# A helical minibinder against a Tenuifilum lipocalin

The surface covered by the binder lay mostly on the β-strands of a lipocalin family protein from Tenuifilum. It offered a patch of tyrosines and aliphatic side chains, flanked by glutamates and loops. The 67-residue minibinder met it mainly through its first helix, with a few contacts from the second.

Target sequence: MKTAAIKYLMLTVFLFSLSCSEDITTLAEIKEKLIGEWEWVQSEGGLSGTEVLTPETTGIYRYIKFNEKDTVLVWENNENVQTTSYCLQREESILKNRESIILTINYKYFNNNDTIILPMRYIIVKIGRTLILEEDVYDGYKHWYTRL

Starting binder: MSEEEREKRRRYPRLARQLRKAFEQLRSVKRALAKSGSKSPSAVELAAELQELIDEMAKDLEALQAQ

In silico complex, binder last:
């Protein structure tokens, strides 16, 4: 157990450092703007690049809350569907092959008494009255939110 | 960066997104079953198929991370 425990601890520390590193000056400013509540307006993209999803077309009314304790809550049709962690980091985006501000949400799912964490990376395209998140994956979606 | 590492960086986010969608679909089906009192045999079968798909994709994701 000694050798295995040391490897696990070192791997955990390493992964945390890579995932949640931040430039305090710039990332702190982005986090300050991100904190609050956001209402989902639409998503665009998909395999064809022309799918448009809205609350009207999907029947899904979503809002997201980011708090100062690195917790994100997602609500869909008055149901809390996620309460999990998020982080911001400056790193190379997969989609654009350049340094970007990456928002990672550690989506949590329960499967047969197990918890599965599925991190999703978003490029922050815009953050102000409107929040625009682009999935850092080919053929993904871009999501528009408005500040509540 | 090696070609293998570059391929992994492209595949992991895609698989993770697909698995997330499958979980969300399963949640939707389970919600519908709860409302109907679990009386729709086709919805019960769909939930089972989604669960099998989730199990397969979770194994694929674990295998990708192990590389």

All structures, and all verdicts on binding, came from computation rather than measurement. Each variant was compared with the parent, the best design up to that point. Swapped residues always belong to the binder.

## The face of the first helix

The first variant swapped arginine 9 to glutamine, glutamate 24 to arginine, aspartate 55 to threonine and leucine 61 to methionine. Arg9 had sat near the target's like-charged Arg121, Glu24 and Asp55 had hydrogen-bonded to its Tyr109 and Asn111, and Leu61 had grazed its Leu118. The variant ranked lower. The pose shifted, and Arg24 gave up Tyr109 for a salt bridge to the target's Glu76, close to the positive Arg62. No single swap could be blamed.

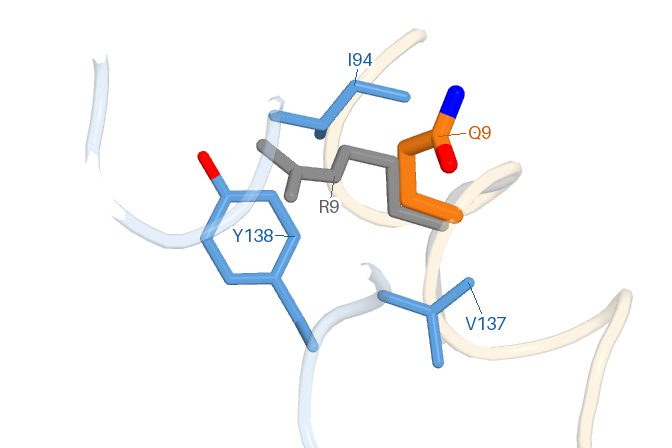
Arginine 9 to glutamine near target Ile94, Val137 and Tyr138, with the old side chain gray, the new one orange and target residues blue. Dashes in these pictures mark polar contacts in a single prediction; the discussion ignores those that don't recur across predictions.

Swapping only glutamate 24 to tryptophan replaced the partner of the target's Tyr109 and was predicted to weaken binding. Trp24 reached the target's Ile60 and Glu76 instead, which apparently did not repay the lost hydrogen bond.

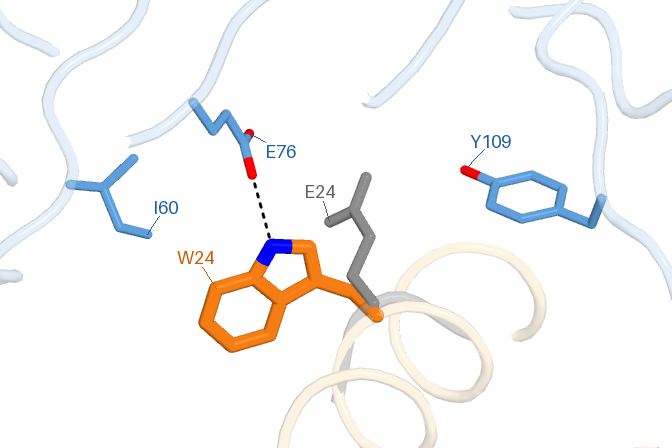
Glutamate 24 to tryptophan, with target Ile60, Glu76 and Tyr109.

Another variant combined alanine 16 to lysine, phenylalanine 23 to valine, glutamate 24 to aspartate and aspartate 55 to serine. Besides the hydrogen-bonding positions, these involved Ala16, which skimmed the target's Leu118 to Met120, and Phe23, which lay against its Tyr109, Asn111, Ile116 and Leu118. It ranked far lower, with no reliable placement on the target. Losing the aromatic ring was one plausible cause.

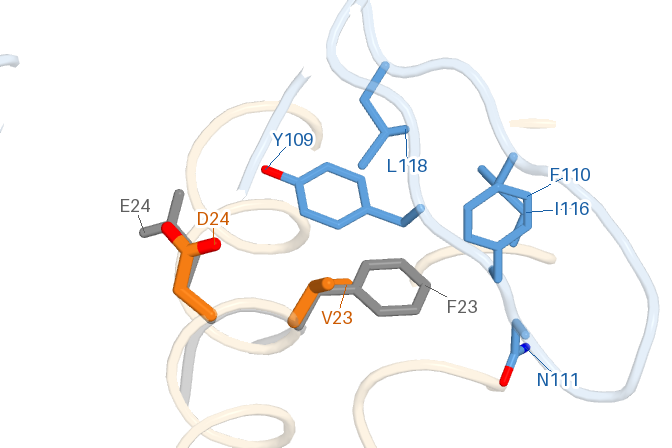
Phenylalanine 23 to valine and glutamate 24 to aspartate, overlaid on the parent's pose near target Tyr109, Asn111 and Leu118.

Arginine 10 to lysine altered a side chain resting on the target's Tyr138. The ranking held steady. Lysine kept that contact, suggesting that either long, positive side chain would serve.

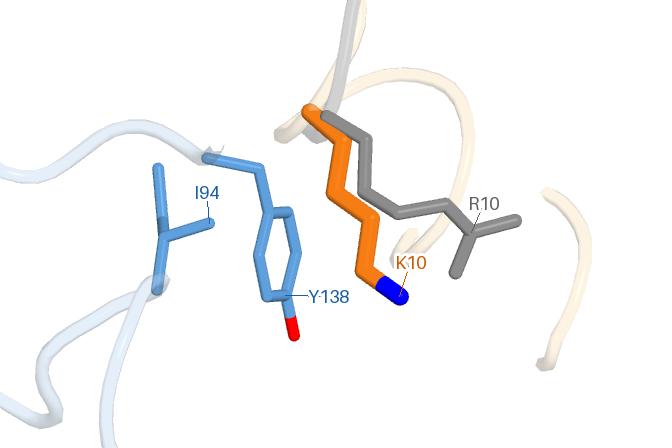
Arginine 10 to lysine, with target Ile94 and Tyr138.

Arginine 20 to glutamate reversed a charge lying against the target's Tyr107 and Tyr109. Predicted binding was essentially unchanged. Glu20 still touched Tyr109, so a positive charge seemed dispensable here.

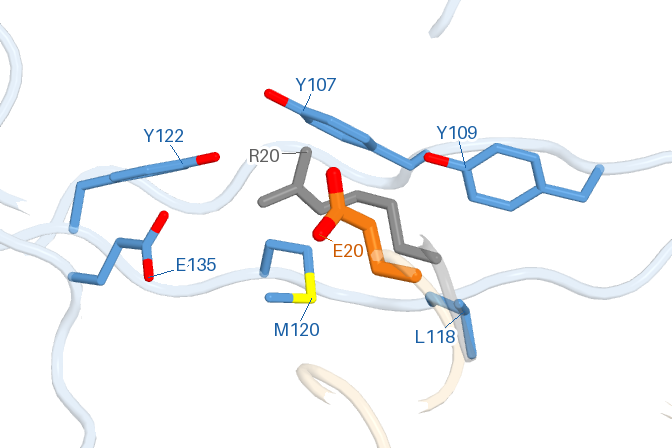
Arginine 20 to glutamate, with target Tyr107, Tyr109 and Met120.

## The hydrophobic patch and its polar rim

Tyrosine 12 to isoleucine, leucine 19 to valine, arginine 31 to asparagine and glutamine 51 to asparagine came together. In that order, the old residues had brushed the target's Pro119, leaned on Leu118, paired with Glu79 and hydrogen-bonded to Asn111. The combination was predicted to weaken binding greatly, and no dependable complex emerged. Every replacement was smaller, so several contacts may have slipped out of reach.

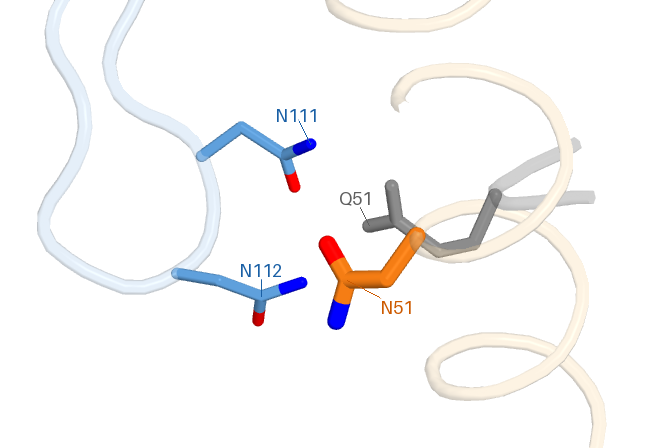
Glutamine 51 to asparagine, with target Asn111 and Asn112.

The next set was arginine 10 to lysine, tyrosine 12 to aspartate, phenylalanine 23 to glutamine and glutamate 24 to isoleucine. These positions had faced the target's Tyr138, Pro119, the patch around Ile116, and Tyr109. It ranked far lower and could not be placed with confidence. Lys10 had been tolerated alone, which pointed toward the other swaps.

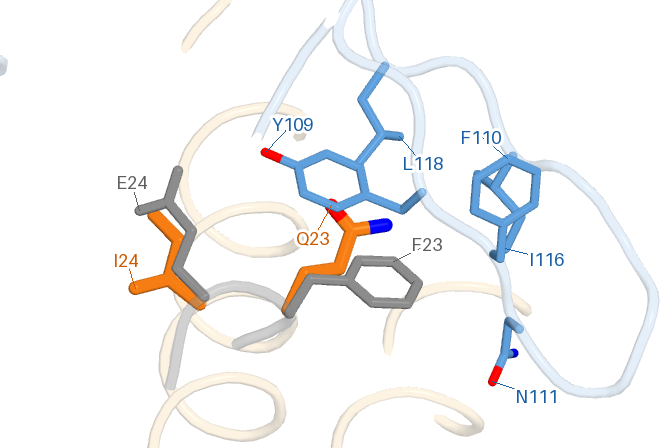
Phenylalanine 23 to glutamine and glutamate 24 to isoleucine, overlaid on the parent's pose near target Tyr109, Asn111 and Ile116.

Arginine 17 to leucine was joined by arginine 20 to tyrosine, phenylalanine 23 to isoleucine and isoleucine 54 to leucine. Arg17 had touched the target's Met120 and formed a salt bridge with Glu135, Arg20 and Phe23 had shared its Tyr109, and Ile54 had grazed its Asn111. The ranking fell sharply, and the binding mode became uncertain. Removing the charge at 17 or the ring at 23 might have been responsible.

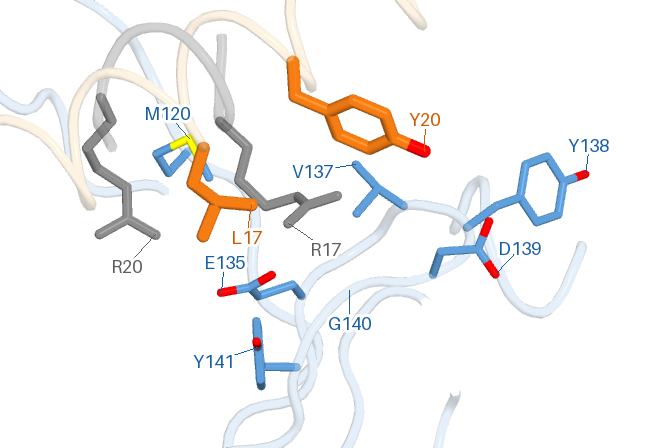
Arginine 17 to leucine and arginine 20 to tyrosine, with target Met120, Glu135 and Val137 to Tyr141.

Arginine 27 to valine changed a residue that paired with the target's Glu76 and lay on Val81. This variant ranked lower. Valine made no lasting contact, presumably being too short to reach and lacking the charge to attract a carboxylate.

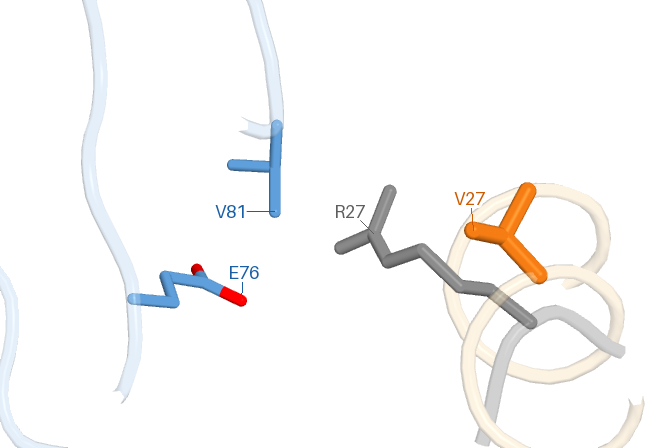
Arginine 27 to valine, with target Glu76 and Val81.

Arginine 9 to methionine, arginine 31 to phenylalanine, isoleucine 54 to threonine and aspartate 55 to tryptophan acted on the rim. The arginines had neighbored the target's Arg121 and Glu79, and the other two its Asn111. Binding was predicted to weaken severely, leaving no trustworthy pose. Bulky rings probably suited these polar partners poorly, although the swaps were not separated.

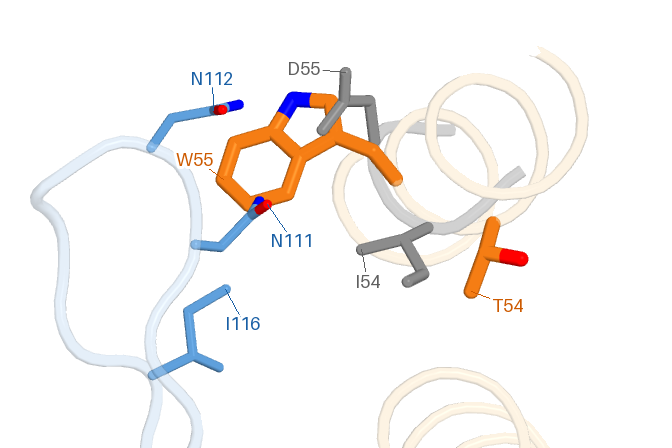
Aspartate 55 to tryptophan and isoleucine 54 to threonine, overlaid on the parent's pose near target Asn111, Asn112 and Ile116.

## Along the tyrosines and glutamates

Arginine 20 to lysine revisited the position against the target's Tyr107 and Tyr109. It was predicted to strengthen binding, and this variant became the parent. Lys20 retained both tyrosines and added the target's Met120, while the binder's Tyr12 and Glu24 settled against Pro119 and Tyr109. Since glutamate had matched arginine, the gain more likely reflected the fit of lysine's slender chain than its charge.

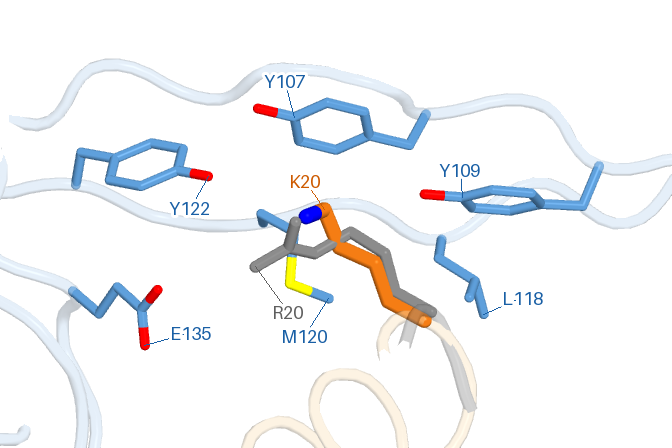
Arginine 20 to lysine, with target Tyr107, Tyr109 and Met120.

On this parent, arginine 17 to asparagine, leucine 19 to asparagine, phenylalanine 23 to isoleucine and glutamine 51 to alanine were combined. The old residues had engaged the target's Glu135, Leu118, the patch around Ile116, and Asn111. The result ranked far lower, without a credible docked structure. Hydrophobic and polar contacts had probably been lost together.

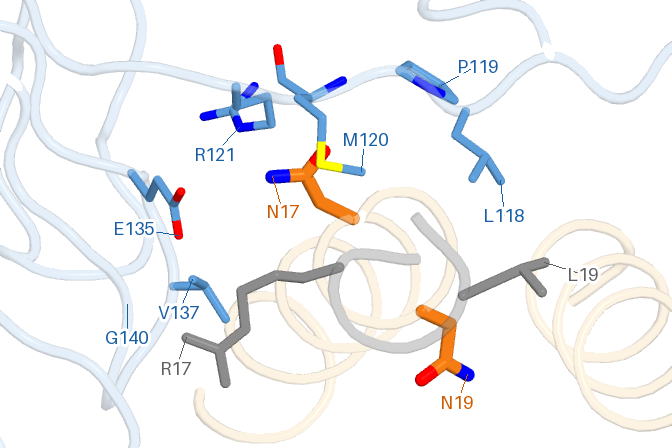
Arginine 17 to asparagine and leucine 19 to asparagine, overlaid on the parent's pose near target Leu118, Met120 and Glu135.

Arginine 6 to lysine tested a salt bridge to the target's Glu92 and a hydrogen bond to its Asn97. The variant ranked about level with the parent. Lys6 kept neither consistently, implying that these outlying contacts contributed little.

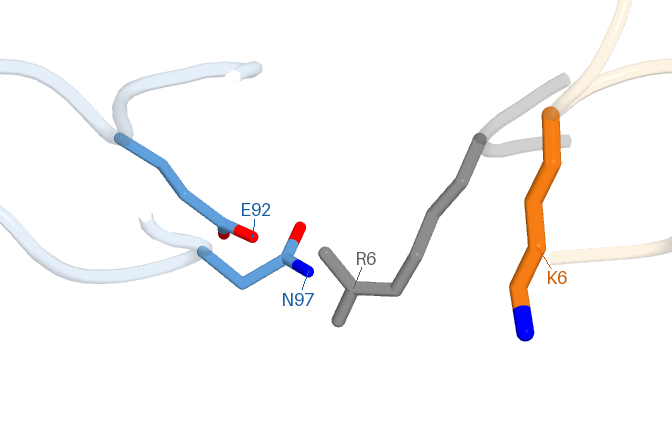
Arginine 6 to lysine, with target Glu92 and Asn97.

Arginine 31 to lysine, opposite the target's Glu79, left predicted binding much as it was. The salt bridge survived, so either cation appeared adequate.

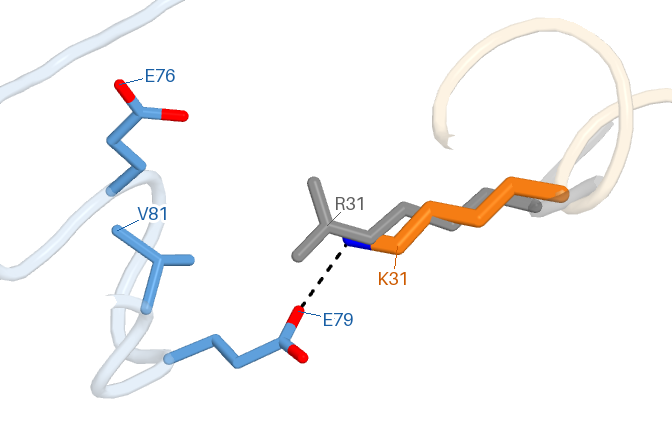
Arginine 31 to lysine, with target Glu76, Glu79 and Val81.

Proline 13 to glutamine accompanied leucine 19 to valine, arginine 27 to leucine and arginine 31 to glutamine. Pro13 had rested on the target's Ile94 and Val137, Leu19 on Leu118, and the arginines had paired with its Glu76 and Glu79. A steep drop in rank followed, with no convincing pose. Neutralizing both arginines was a likely contributor, given the earlier result at 27.

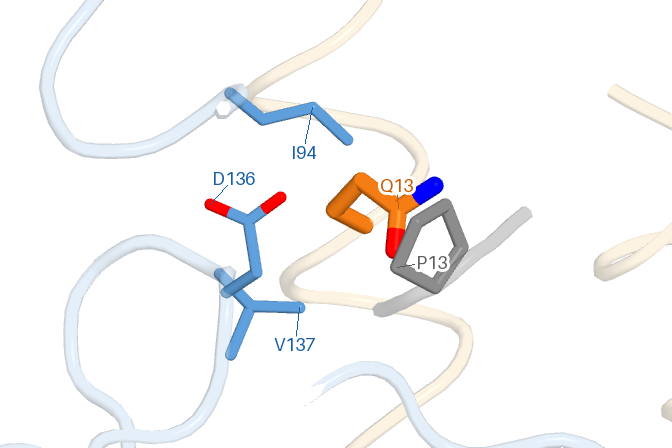
Proline 13 to glutamine, with target Ile94, Asp136 and Val137.

## The center and flanks of the site

Phenylalanine 23 to leucine isolated the residue lying on the target's Tyr109, Asn111, Ile116 and Leu118. By itself it was predicted to weaken binding drastically, and the binder lost any well-defined placement. Hydrophobicity alone seemed insufficient, as the patch probably needed a broad, flat ring. This could also account for the earlier variants that replaced Phe23.

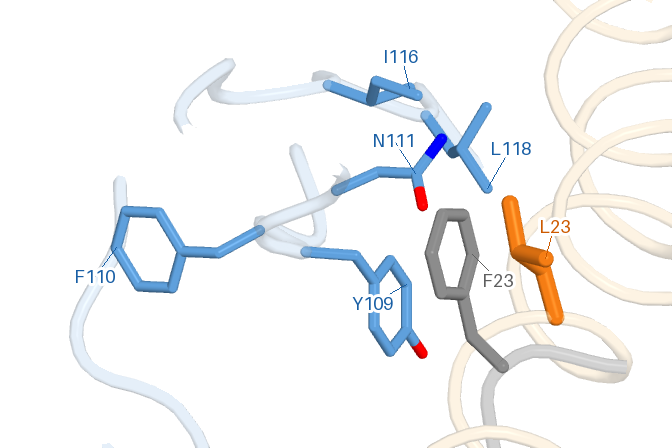
Phenylalanine 23 to leucine, overlaid on the parent's pose near target Tyr109, Asn111, Ile116 and Leu118.

Tyrosine 12 to tryptophan, proline 13 to histidine, serine 28 to arginine and aspartate 55 to asparagine formed another set. Tyr12 had covered the target's Pro119, Pro13 its Ile94 and Val137, and Asp55 had hydrogen-bonded to its Asn111 and Asn112. Ser28 had no regular partner. The variant ranked higher and became the parent. Trp12 and Asn55 kept the existing partners, while His13 lay against the target's Ile94 and Arg121. Arg28 reached its Ile60 and paired with Glu76, despite the nearby Arg62. The added salt bridge or the larger ring on proline may have helped, but neither was tested alone.

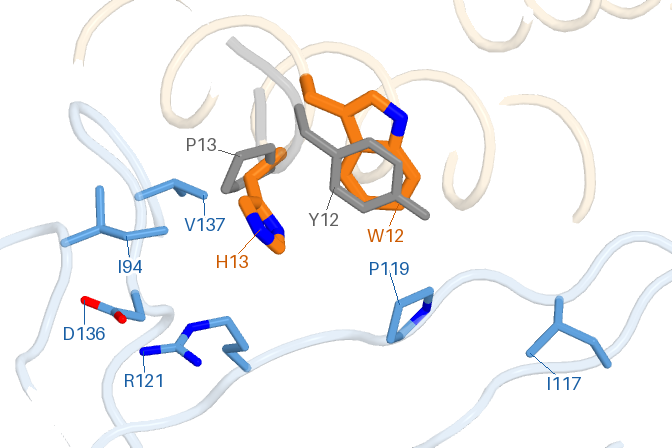
Proline 13 to histidine and tyrosine 12 to tryptophan, with target Ile94, Pro119, Arg121 and Val137.

Arginine 17 to valine, glutamate 24 to glutamine, arginine 31 to leucine and leucine 61 to glutamate were then made together. The old residues had bonded to the target's Glu135, Tyr109 and Glu79, and brushed its Leu118. This variant ranked far lower. Val17 touched the target's Met120 and Val137, but Gln24 and Leu31 only skimmed the surface and Glu61 had no stable contact. The vanished salt bridges and hydrogen bond were the likeliest explanation.

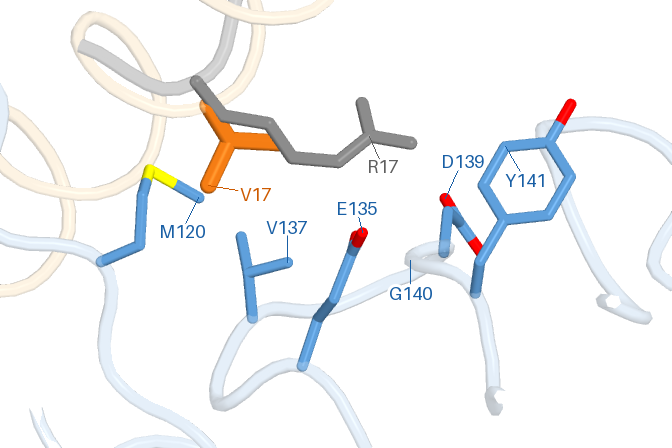
Arginine 17 to valine, with target Met120, Glu135 and Val137.

## What the target asks of a binder

The best design carried Trp12, His13, Lys20, Arg28 and Asn55. It ranked far higher than the start, and its interface was modelled with confidence.

Final binder: MSEEEREKRRRWHRLARQLKKAFEQLRRVKRALAKSGSKSPSAVELAAELQELINEMAKDLEALQAQ

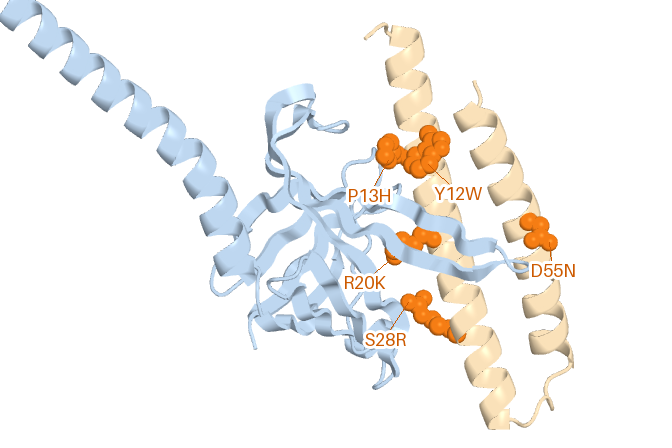
The final complex, with the target pale blue, the binder pale orange and side chains that differ from the start as orange spheres.

The predictions favored a phenylalanine at binder position 23 on the target's Tyr109 and Ile116, a long cation at 27 for Glu76, and lysine at 20 against Tyr107, Tyr109 and Met120. They also favored glutamate at 24, hydrogen-bonded to Tyr109. Arginine and lysine served equally at 6, 10 and 31.

Support was less direct for positions changed only in groups. The favored design had arginine at 17 and 28 facing the target's Glu135 and Glu76, leucine at 19 on Leu118, rings at 12 and 13 by Pro119 and Ile94, and amides at 51 and 55 for Asn111. The predictions argued against shrinking the ring at 23, putting tryptophan at 24, or replacing the cations opposite the target's glutamates with uncharged side chains.